Mutating a nanobody against a fungal N-terminal domain-containing protein

The starting design was a 123-residue nanobody (VHH) that the modelling could not place reliably on its target, a fungal N-terminal domain-containing protein from Aspergillaceae. All structures, and all judgments of whether binding rose, fell or held, were computed rather than measured.

Target sequence: MEERNQNIVDYNESLRKISNSLENALKTFGPSSRQYQTIIEMLKDCLQDLENESQQQSTAQVIDADTLSIAMGFLEIGK

Starting design: QVQLVESGGGLVQAGGSLRLSCAASGRTLLTNVMGWFRQAPGKERESVAAISLLSGRTHYADSVKGRFTISRDNSKNTVYLQMNSLKPEDTAVYYCAAGLFTISDYESDYKYWGQGTQVTVSS

In silico complex, binder last:
Amino acid sequence: MEERNQNIVDYNESLRKISNSLENALKTFGPSSRQYQTIIEMLKDCLQDLENESQQQSTAQVIDADTLSIAMGFLEIGK
Amino acid sequence: QVQLVESGGGLVQAGGSLRLSCAASGRTLLTNVMGWFRQAPGKERESVAAISLLSGRTHYADSVKGRFTISRDNSKNTVYLQMNSLKPEDTAVYYCAAGLFTISDYESDYKYWGQGTQVTVSS
């Protein structure tokens, strides 16, 4: 579990966890709920950090395209 | 670094048409929205049109609805603004902008900006 002690974010894992939480909150509370929207803000924060790190070339992580696509899909729900 | 480069601006008679292009270069991992803003002399920059790169959903300012069409190519690296039935009041510098999340009228929601291209519509 050395990754959690080095200030290195595993974006694939983070995006999967956030996506799972979004799916559960969507089912339980609906897309307009405060609970769902709070997790949407967590997704936005995670994506912002990923973009900033990729522009600074400060991460060598290969982001799984399917994981990213699923997470980004939640931004369009209820639109 | 992501860079946006506009092209296609120029001088055109009222009633004419222009097609603006915006090419993104560099790493574009997380741009979900692209759009066009414009700024006329002495005026604040205003939203013109935007497109979601995920859904293809579009949004237009009221002043351009029915005349302008935003679209994108299959590569997701280039966005177009087809401008028809141009009027002198469309004269402005047009800026391409890219954002990470959703369509917005607010400049602050767009992270990357082009240098602008001049569109001049003569009467």
């Amino acid at each position: 579990m050395e990754e959690r002690n080095q200030n290195i974010v595993d974006y694939n894992e983070s995006l999967r966890k956030i996506s799972n939480s979004l799916e559960n909150a969507l089912k339980t509370f609906g897309p307009s709920s405060r609970q769902y929207q709070t997790i949407i803000e967590m997704l936005k924060d995670c994506l912002q950090d990923l973009e900033n790190e990729s522009q600074q070339q400060s991460t060598a992580q290969v982001i799984d395209a399917d994981t990213l696509s699923i997470a980004m899909g939640f931004l369009e729900i209820g639109k | 670094q992501v860079q946006l480069v506009e092209s296609g601006g120029g001088l055109v008679q009222a009633g004419g048409s222009l097609r603006l292009s915006c090419a993104a270069s560099g790493r574009t991992l997380l741009t979900n929205v692209m759009g066009w803003f414009r700024q006329a002399p002495g005026k604040e920059r205003e939203s013109v049109a935007a497109i979601s790169l995920l859904s293809g959903r579009t949004h237009y300012a009221d002043s351009v609805k029915g005349r302008f069409t935003i679209s994108r190519d299959n590569s997701k690296n280039t966005v177009y603004l087809q401008m028809n039935s141009l009027k002198p009041e469309d004269t402005a510098v047009y800026y391409c902008a890219a954002g990470l999340f959703t369509i917005s009228d607010y400049e602050s929601d767009y992270k990357y900006w082009g240098q602008g291209t001049q569109v001049t519509v003569s009467s």

Residues are numbered sequentially along each chain, without an antibody numbering scheme. Each mutant was made from, and compared with, the parent sequence, meaning the best design up to that point.

Mutant 1. The first mutation was S52->G in the binder's CDR2, where the serine had no contacts that could be assigned. Here the mutation lowered predicted binding, and the starting design remained the parent. The mutant had no reliable placement either, so contacts could not explain the loss.

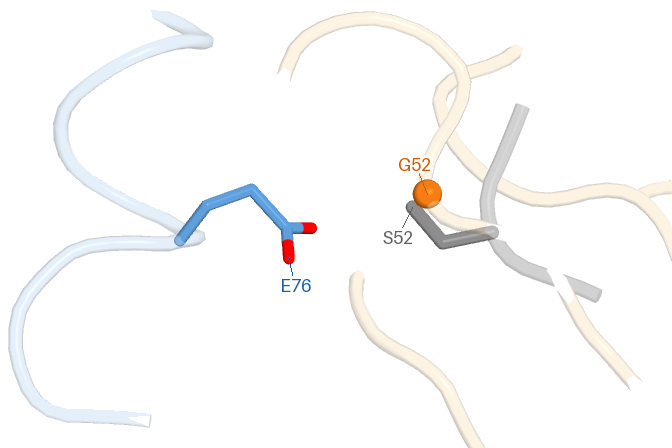
S52->G near target E76, with the old side chain in gray, the new in orange and target residues in blue. Throughout, dashed lines are the polar contacts of just the one model drawn; the text goes by what most predictions agree on, which may be fewer bonds.

Mutant 2. T102->E put an acid in CDR3, replacing a threonine with no known partner. This mutant was predicted to outperform the parent sequence and took its place. The binder now settled into a defined position, with E102 forming salt bridges to target K44 and K79. A negative charge between two lysines probably supplied an anchor that neutral threonine could not.

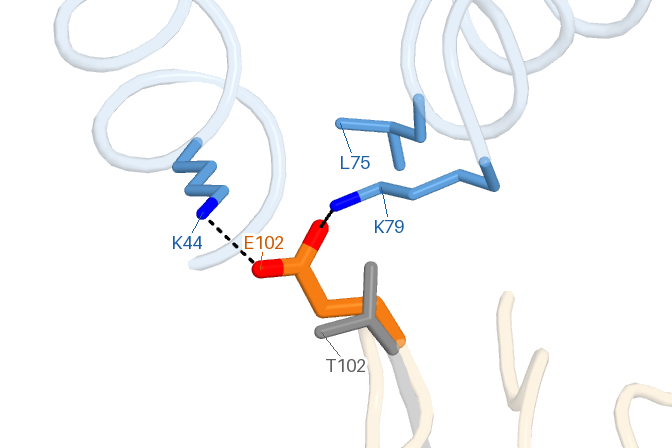
T102->E with target K44, L75 and K79.

Mutant 3. L54->N in CDR2 was combined with L100->R in CDR3. Binder L54 had rested on target M72, and L100 against target Q48 and E51. Bearing both substitutions, the binder was predicted to bind far less strongly, and the pair was dropped. The complex lost its defined arrangement. Two nonpolar contacts had been exchanged for polar groups at once, so neither mutation could be blamed alone.

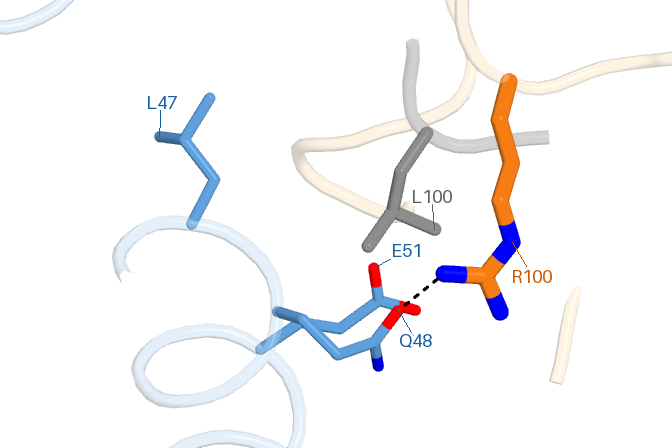
L100->R with target L47, Q48 and E51.

Mutant 4. F101->S replaced a CDR3 ring that lay among target K44, L47, Q48 and L75. In the prediction it hurt binding, so F101 stayed. No dependable placement survived. A small hydroxyl side chain presumably could not cover the hydrophobic patch formed by the two leucines and the lysine's carbon chain.

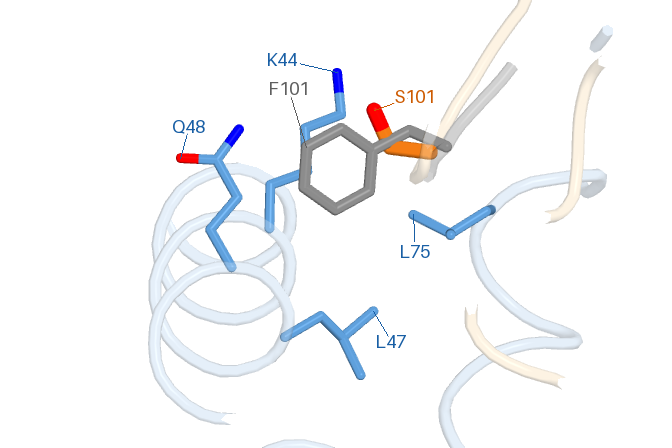
F101->S with target K44, L47, Q48 and L75.

Mutant 5. R57->K exchanged one base for another in CDR2, where the arginine had formed a salt bridge with target E76 and leaned on target K79. Swapping in lysine left a weaker predicted binder, which was discarded. Its position on the target became uncertain. Positive charge alone seemed insufficient, perhaps because arginine reaches farther and can donate hydrogen bonds in more directions.

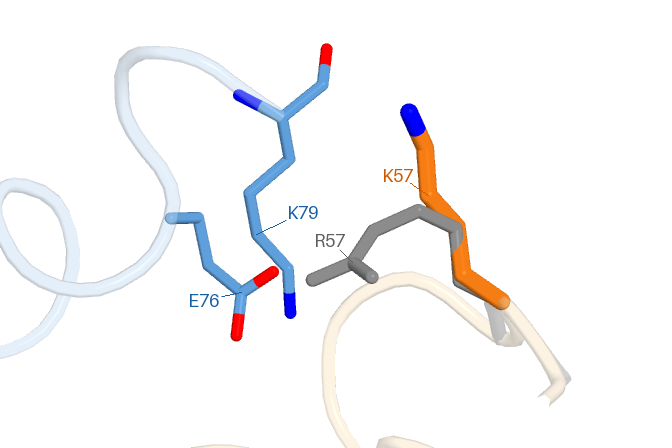
R57->K with target E76 and K79.

Mutant 6. R27->K made the same exchange in CDR1, at a residue that had hydrogen-bonded to target Q55 through backbone atoms. The net result was essentially unaffected predicted binding, and the parent sequence stood. K27 instead touched and hydrogen-bonded to target S54, apparently trading one modest polar contact for another.

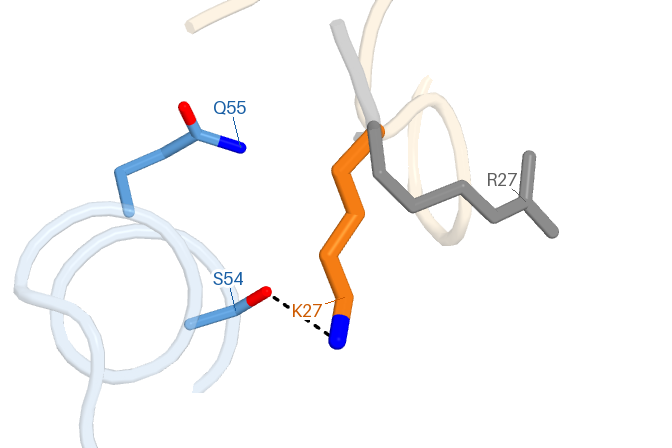
R27->K with target S54 and Q55.

Mutant 7. L54->Q altered the CDR2 leucine that sat against target M72. Here the mutation raised predicted binding, and the mutant became the parent. Binder Q54 still lay on M72, while contacts shifted elsewhere. Binder Q1 met target Q55, and R27 moved its hydrogen bond from Q55 to the backbone of target S54. Binder T28 and L29 lost hold of target E51 and L50, respectively. Glutamine may suit a partly exposed site, although the contacts did not clearly account for the gain.

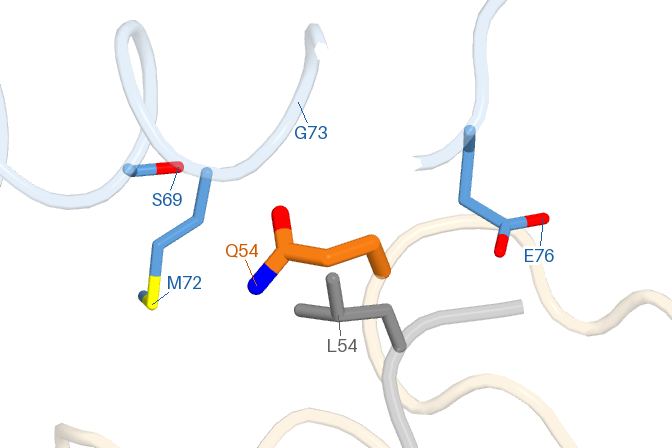
L54->Q with target S69, M72, G73 and E76.

Mutant 8. E102->T restored the original CDR3 threonine in place of the glutamate, which was then salt-bridged to target K44 and lying against target K79. This mutant underperformed the parent sequence in predicted binding, so E102 was kept. T102 only grazed target L75, E76 and K79, and binder S52 and Q54 slipped off target E76 and M72. Together with mutant 2, this suggested that the charge pair helped seat the whole binder.

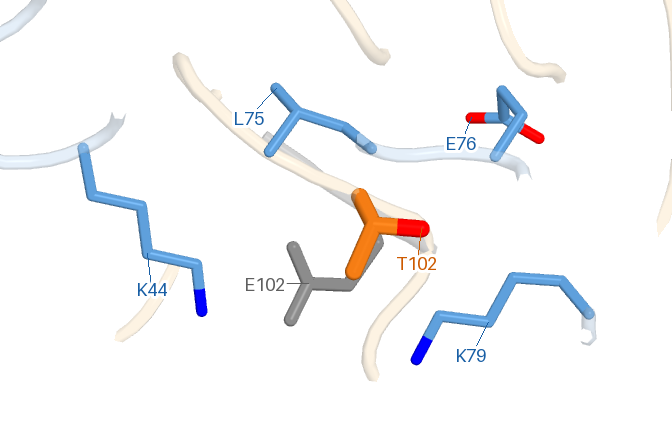
E102->T with target K44, L75, E76 and K79.

Mutant 9. F101->Y added a hydroxyl to the CDR3 ring resting on target K44 and L47. With this substitution, the binder was expected to bind less strongly, and it was set aside. Y101 kept touching K44 and hydrogen-bonded to its backbone and to target Q48, but no longer contacted L47. The new polar bonds apparently did not repay the lost hydrophobic contact.

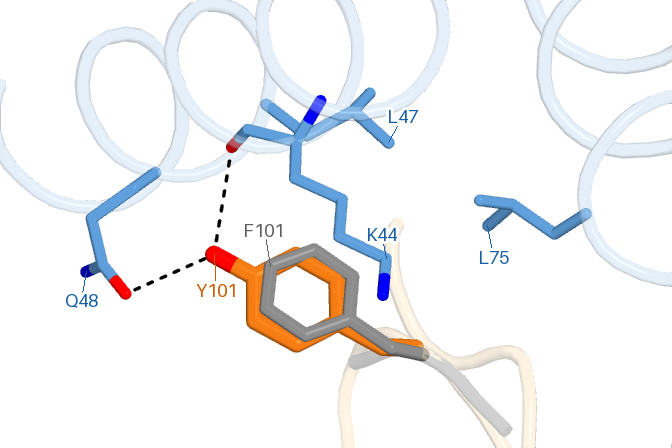
F101->Y with target K44, L47, Q48 and L75.

Mutant 10. Q54->F put an aromatic ring where the CDR2 glutamine had touched target M72. The mutation appeared to hurt modelled binding, and the glutamine was retained. The ring lay on target S69 instead. Some polar contacts formed elsewhere, but binder K111 lost its salt bridge to target E51 and binder Q1 left target Q55. The rigid ring may have nudged the binder into a poorer fit.

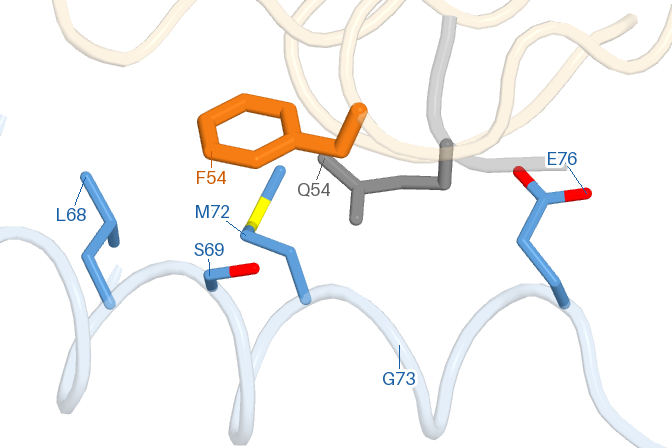
Q54->F with target L68, S69, M72, G73 and E76.

Mutant 11. S52->F enlarged a small CDR2 residue lying against target E76. Swapping in phenylalanine gave a much stronger predicted binder, which became the parent sequence. F52 also lay on E76, binder R57 gained hydrogen bonds to the backbone of target E76 and K79, and binder Q54 moved from target M72 to S69. The ring probably filled space that serine, and glutamine's smaller neighbor glycine in mutant 1, had left empty, and may have steadied R57.

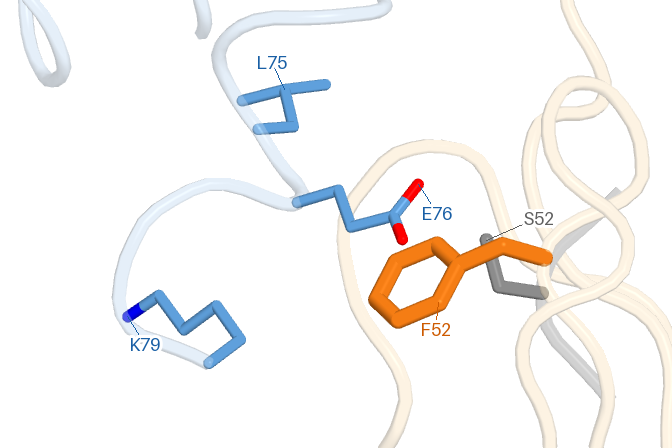
S52->F with target L75, E76 and K79.

Mutant 12. Y112->F removed the hydroxyl from a CDR3 tyrosine that hydrogen-bonded to target E51 and Q55. The verdict was far poorer predicted binding, and Y112 stayed. The binder could no longer be placed with confidence. Since the ring was preserved, the hydroxyl's hydrogen bonds were most likely what mattered.

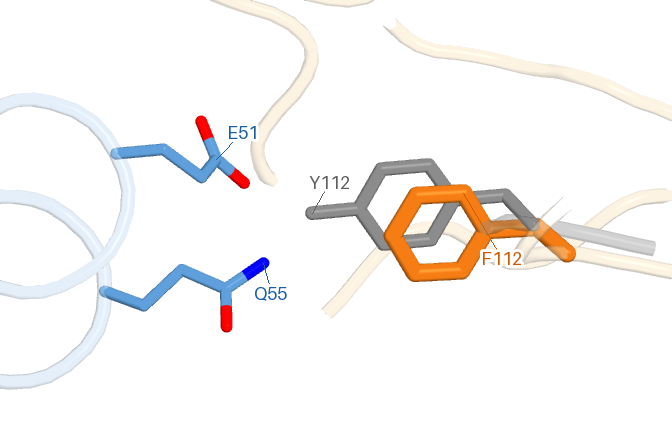
Y112->F with target E51 and Q55.

Mutant 13. L30->F enlarged a CDR1 leucine nestled against target L50, E51 and L68. Here the mutation held predicted binding about steady and was not adopted. F30 kept all three contacts and also reached target S54. The patch seemed to have room for a larger hydrophobic group without rewarding it.

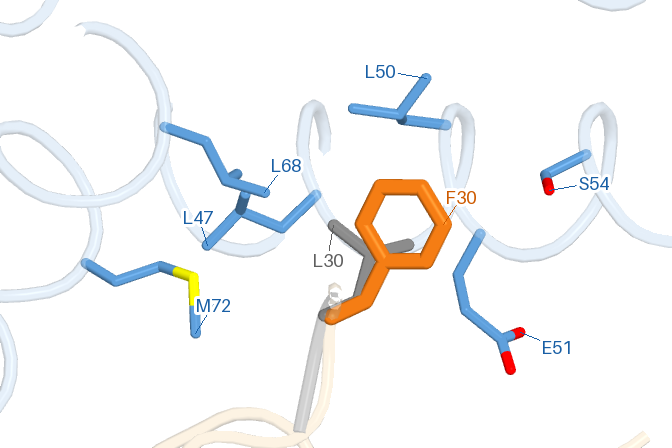
L30->F with target L47, L50, E51, S54, L68 and M72.

Mutant 14. T31->I in CDR1 came with F101->G in CDR3. T31 had only brushed target M72, while F101 covered target K44, L47 and L75. This mutant fell far short of the parent sequence in predicted binding and was rejected. I31 remained just as marginal, and G101 kept only a faint contact with L75. Losing the ring was the likelier cause, given mutant 4, though the two mutations were not separated.

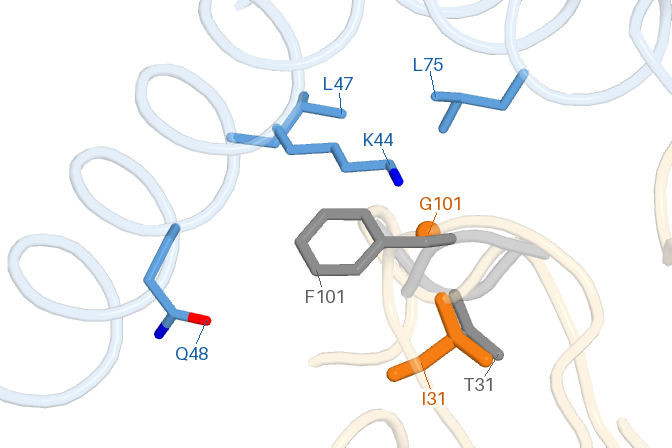
F101->G and T31->I with target K44, L47, Q48 and L75.

Mutant 15. R27->M removed the charge from the CDR1 residue lying against target S54. Bearing methionine, the binder was predicted to bind with much the same strength, so the parent was unchanged. M27 found no lasting partner. Binder T28 regained its hydrogen bond to target E51, while binder K111 lost its salt bridge there. As in mutant 6, the arginine appeared dispensable.

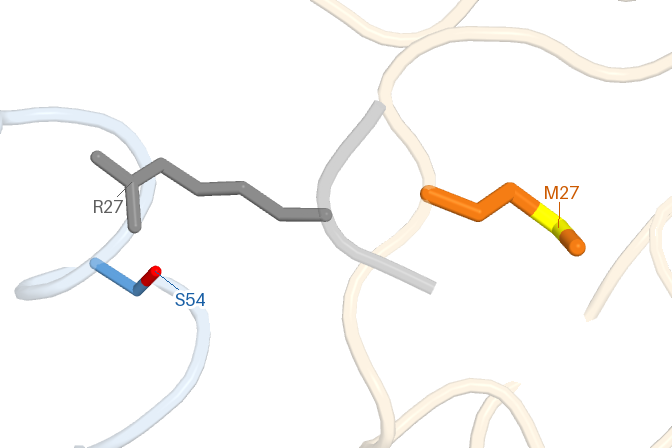
R27->M with target S54.

Mutant 16. R27->N in CDR1 was paired with F52->Y in CDR2. R27 had touched target S54, and F52 target E76. The pair helped predicted binding, and both mutations entered the parent sequence. N27 hydrogen-bonded to S54, while Y52 kept an aromatic ring against E76. Either the new bond or a more polar ring beside the acid could have helped, but neither mutation was tested alone.

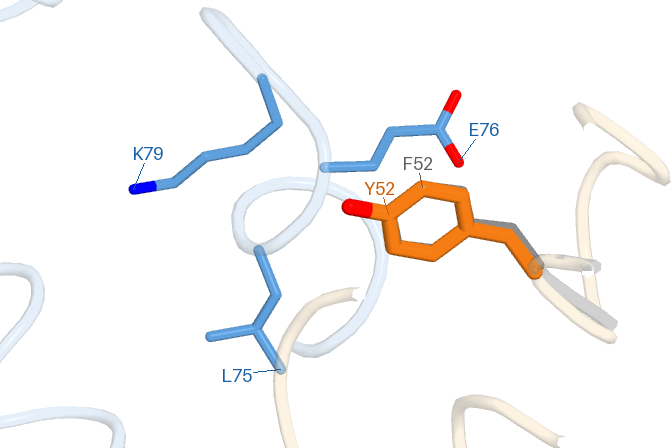
F52->Y with target L75, E76 and K79.

Mutant 17. L30->M in CDR1 was combined with R57->Y in CDR2. L30 had contacted target L50, E51 and L68, and R57 had held the charged group of target E76 and the backbone of target E76 and K79. The two swaps left a much weaker predicted binder and were discarded. M30 kept the leucine's contacts and added target L47, whereas Y57 scarcely reached E76. That pointed to the lost arginine network, in line with mutant 5, without proving it.

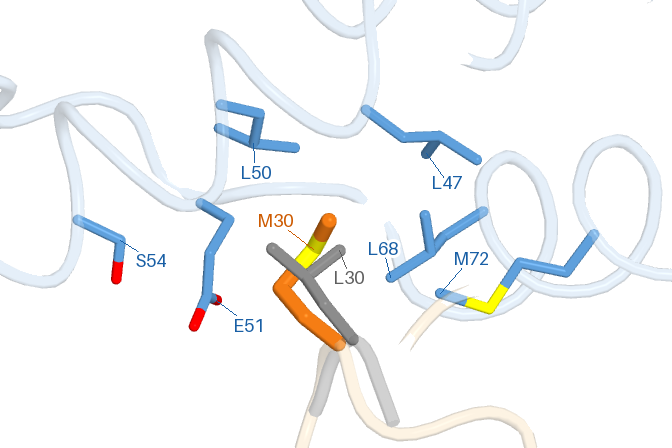
L30->M with target L47, L50, E51, S54, L68 and M72.

Mutant 18. Y52->F in CDR2 accompanied E102->I in CDR3. Y52 had rested on target E76, and E102 had paired with target K44 while touching target K79. The result was far poorer predicted binding, and the parent sequence was kept. The complex had no trustworthy arrangement. Because phenylalanine had served well at binder position 52 earlier, the missing charge was the stronger suspect, though it was not isolated here.

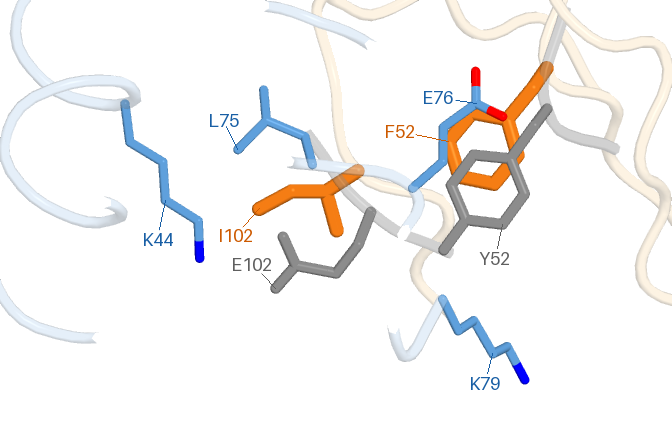
Y52->F and E102->I with target K44, L75, E76 and K79.

The best design overall was mutant 16, which differed from the start by R27->N, S52->Y, L54->Q and T102->E. It was predicted to bind far better than the starting design, with a confidently modelled interface.

Final design: QVQLVESGGGLVQAGGSLRLSCAASGNTLLTNVMGWFRQAPGKERESVAAIYLQSGRTHYADSVKGRFTISRDNSKNTVYLQMNSLKPEDTAVYYCAAGLFEISDYESDYKYWGQGTQVTVSS

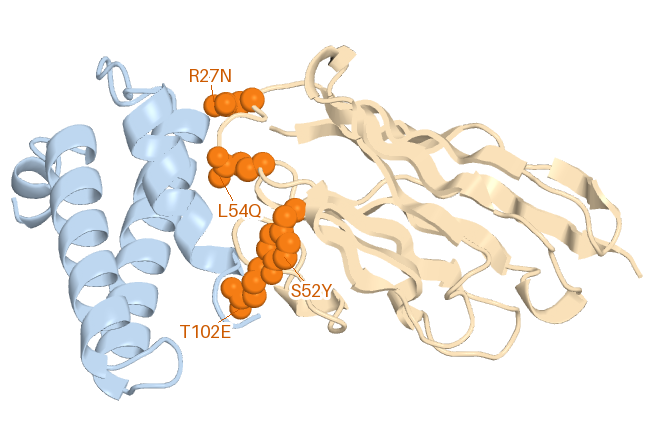
The final complex, with the target in pale blue, the binder in pale orange and side chains that differ from the start as orange spheres.

On this largely helical surface, the predictions favored a CDR3 with three distinct features: an acid at binder position 102 beside target K44 and K79, phenylalanine at 101 over target K44 and L47, and tyrosine at 112 hydrogen-bonding to target E51 and Q55. Binder L100 and K111 also contacted E51, though neither was mutated alone.

In CDR2, they favored an aromatic ring at binder position 52 and arginine at 57, both engaging target E76. Glutamine was preferred over leucine or phenylalanine at 54, where it finally hydrogen-bonded to target S69. CDR1 was more permissive. Leucine or phenylalanine at binder position 30 covered target L50 and L68, and position 27 accepted several side chains near target S54.

The predictions argued against neutralizing binder E102, shrinking F101 or giving it a hydroxyl, removing the hydroxyl of Y112, and replacing R57, even with lysine.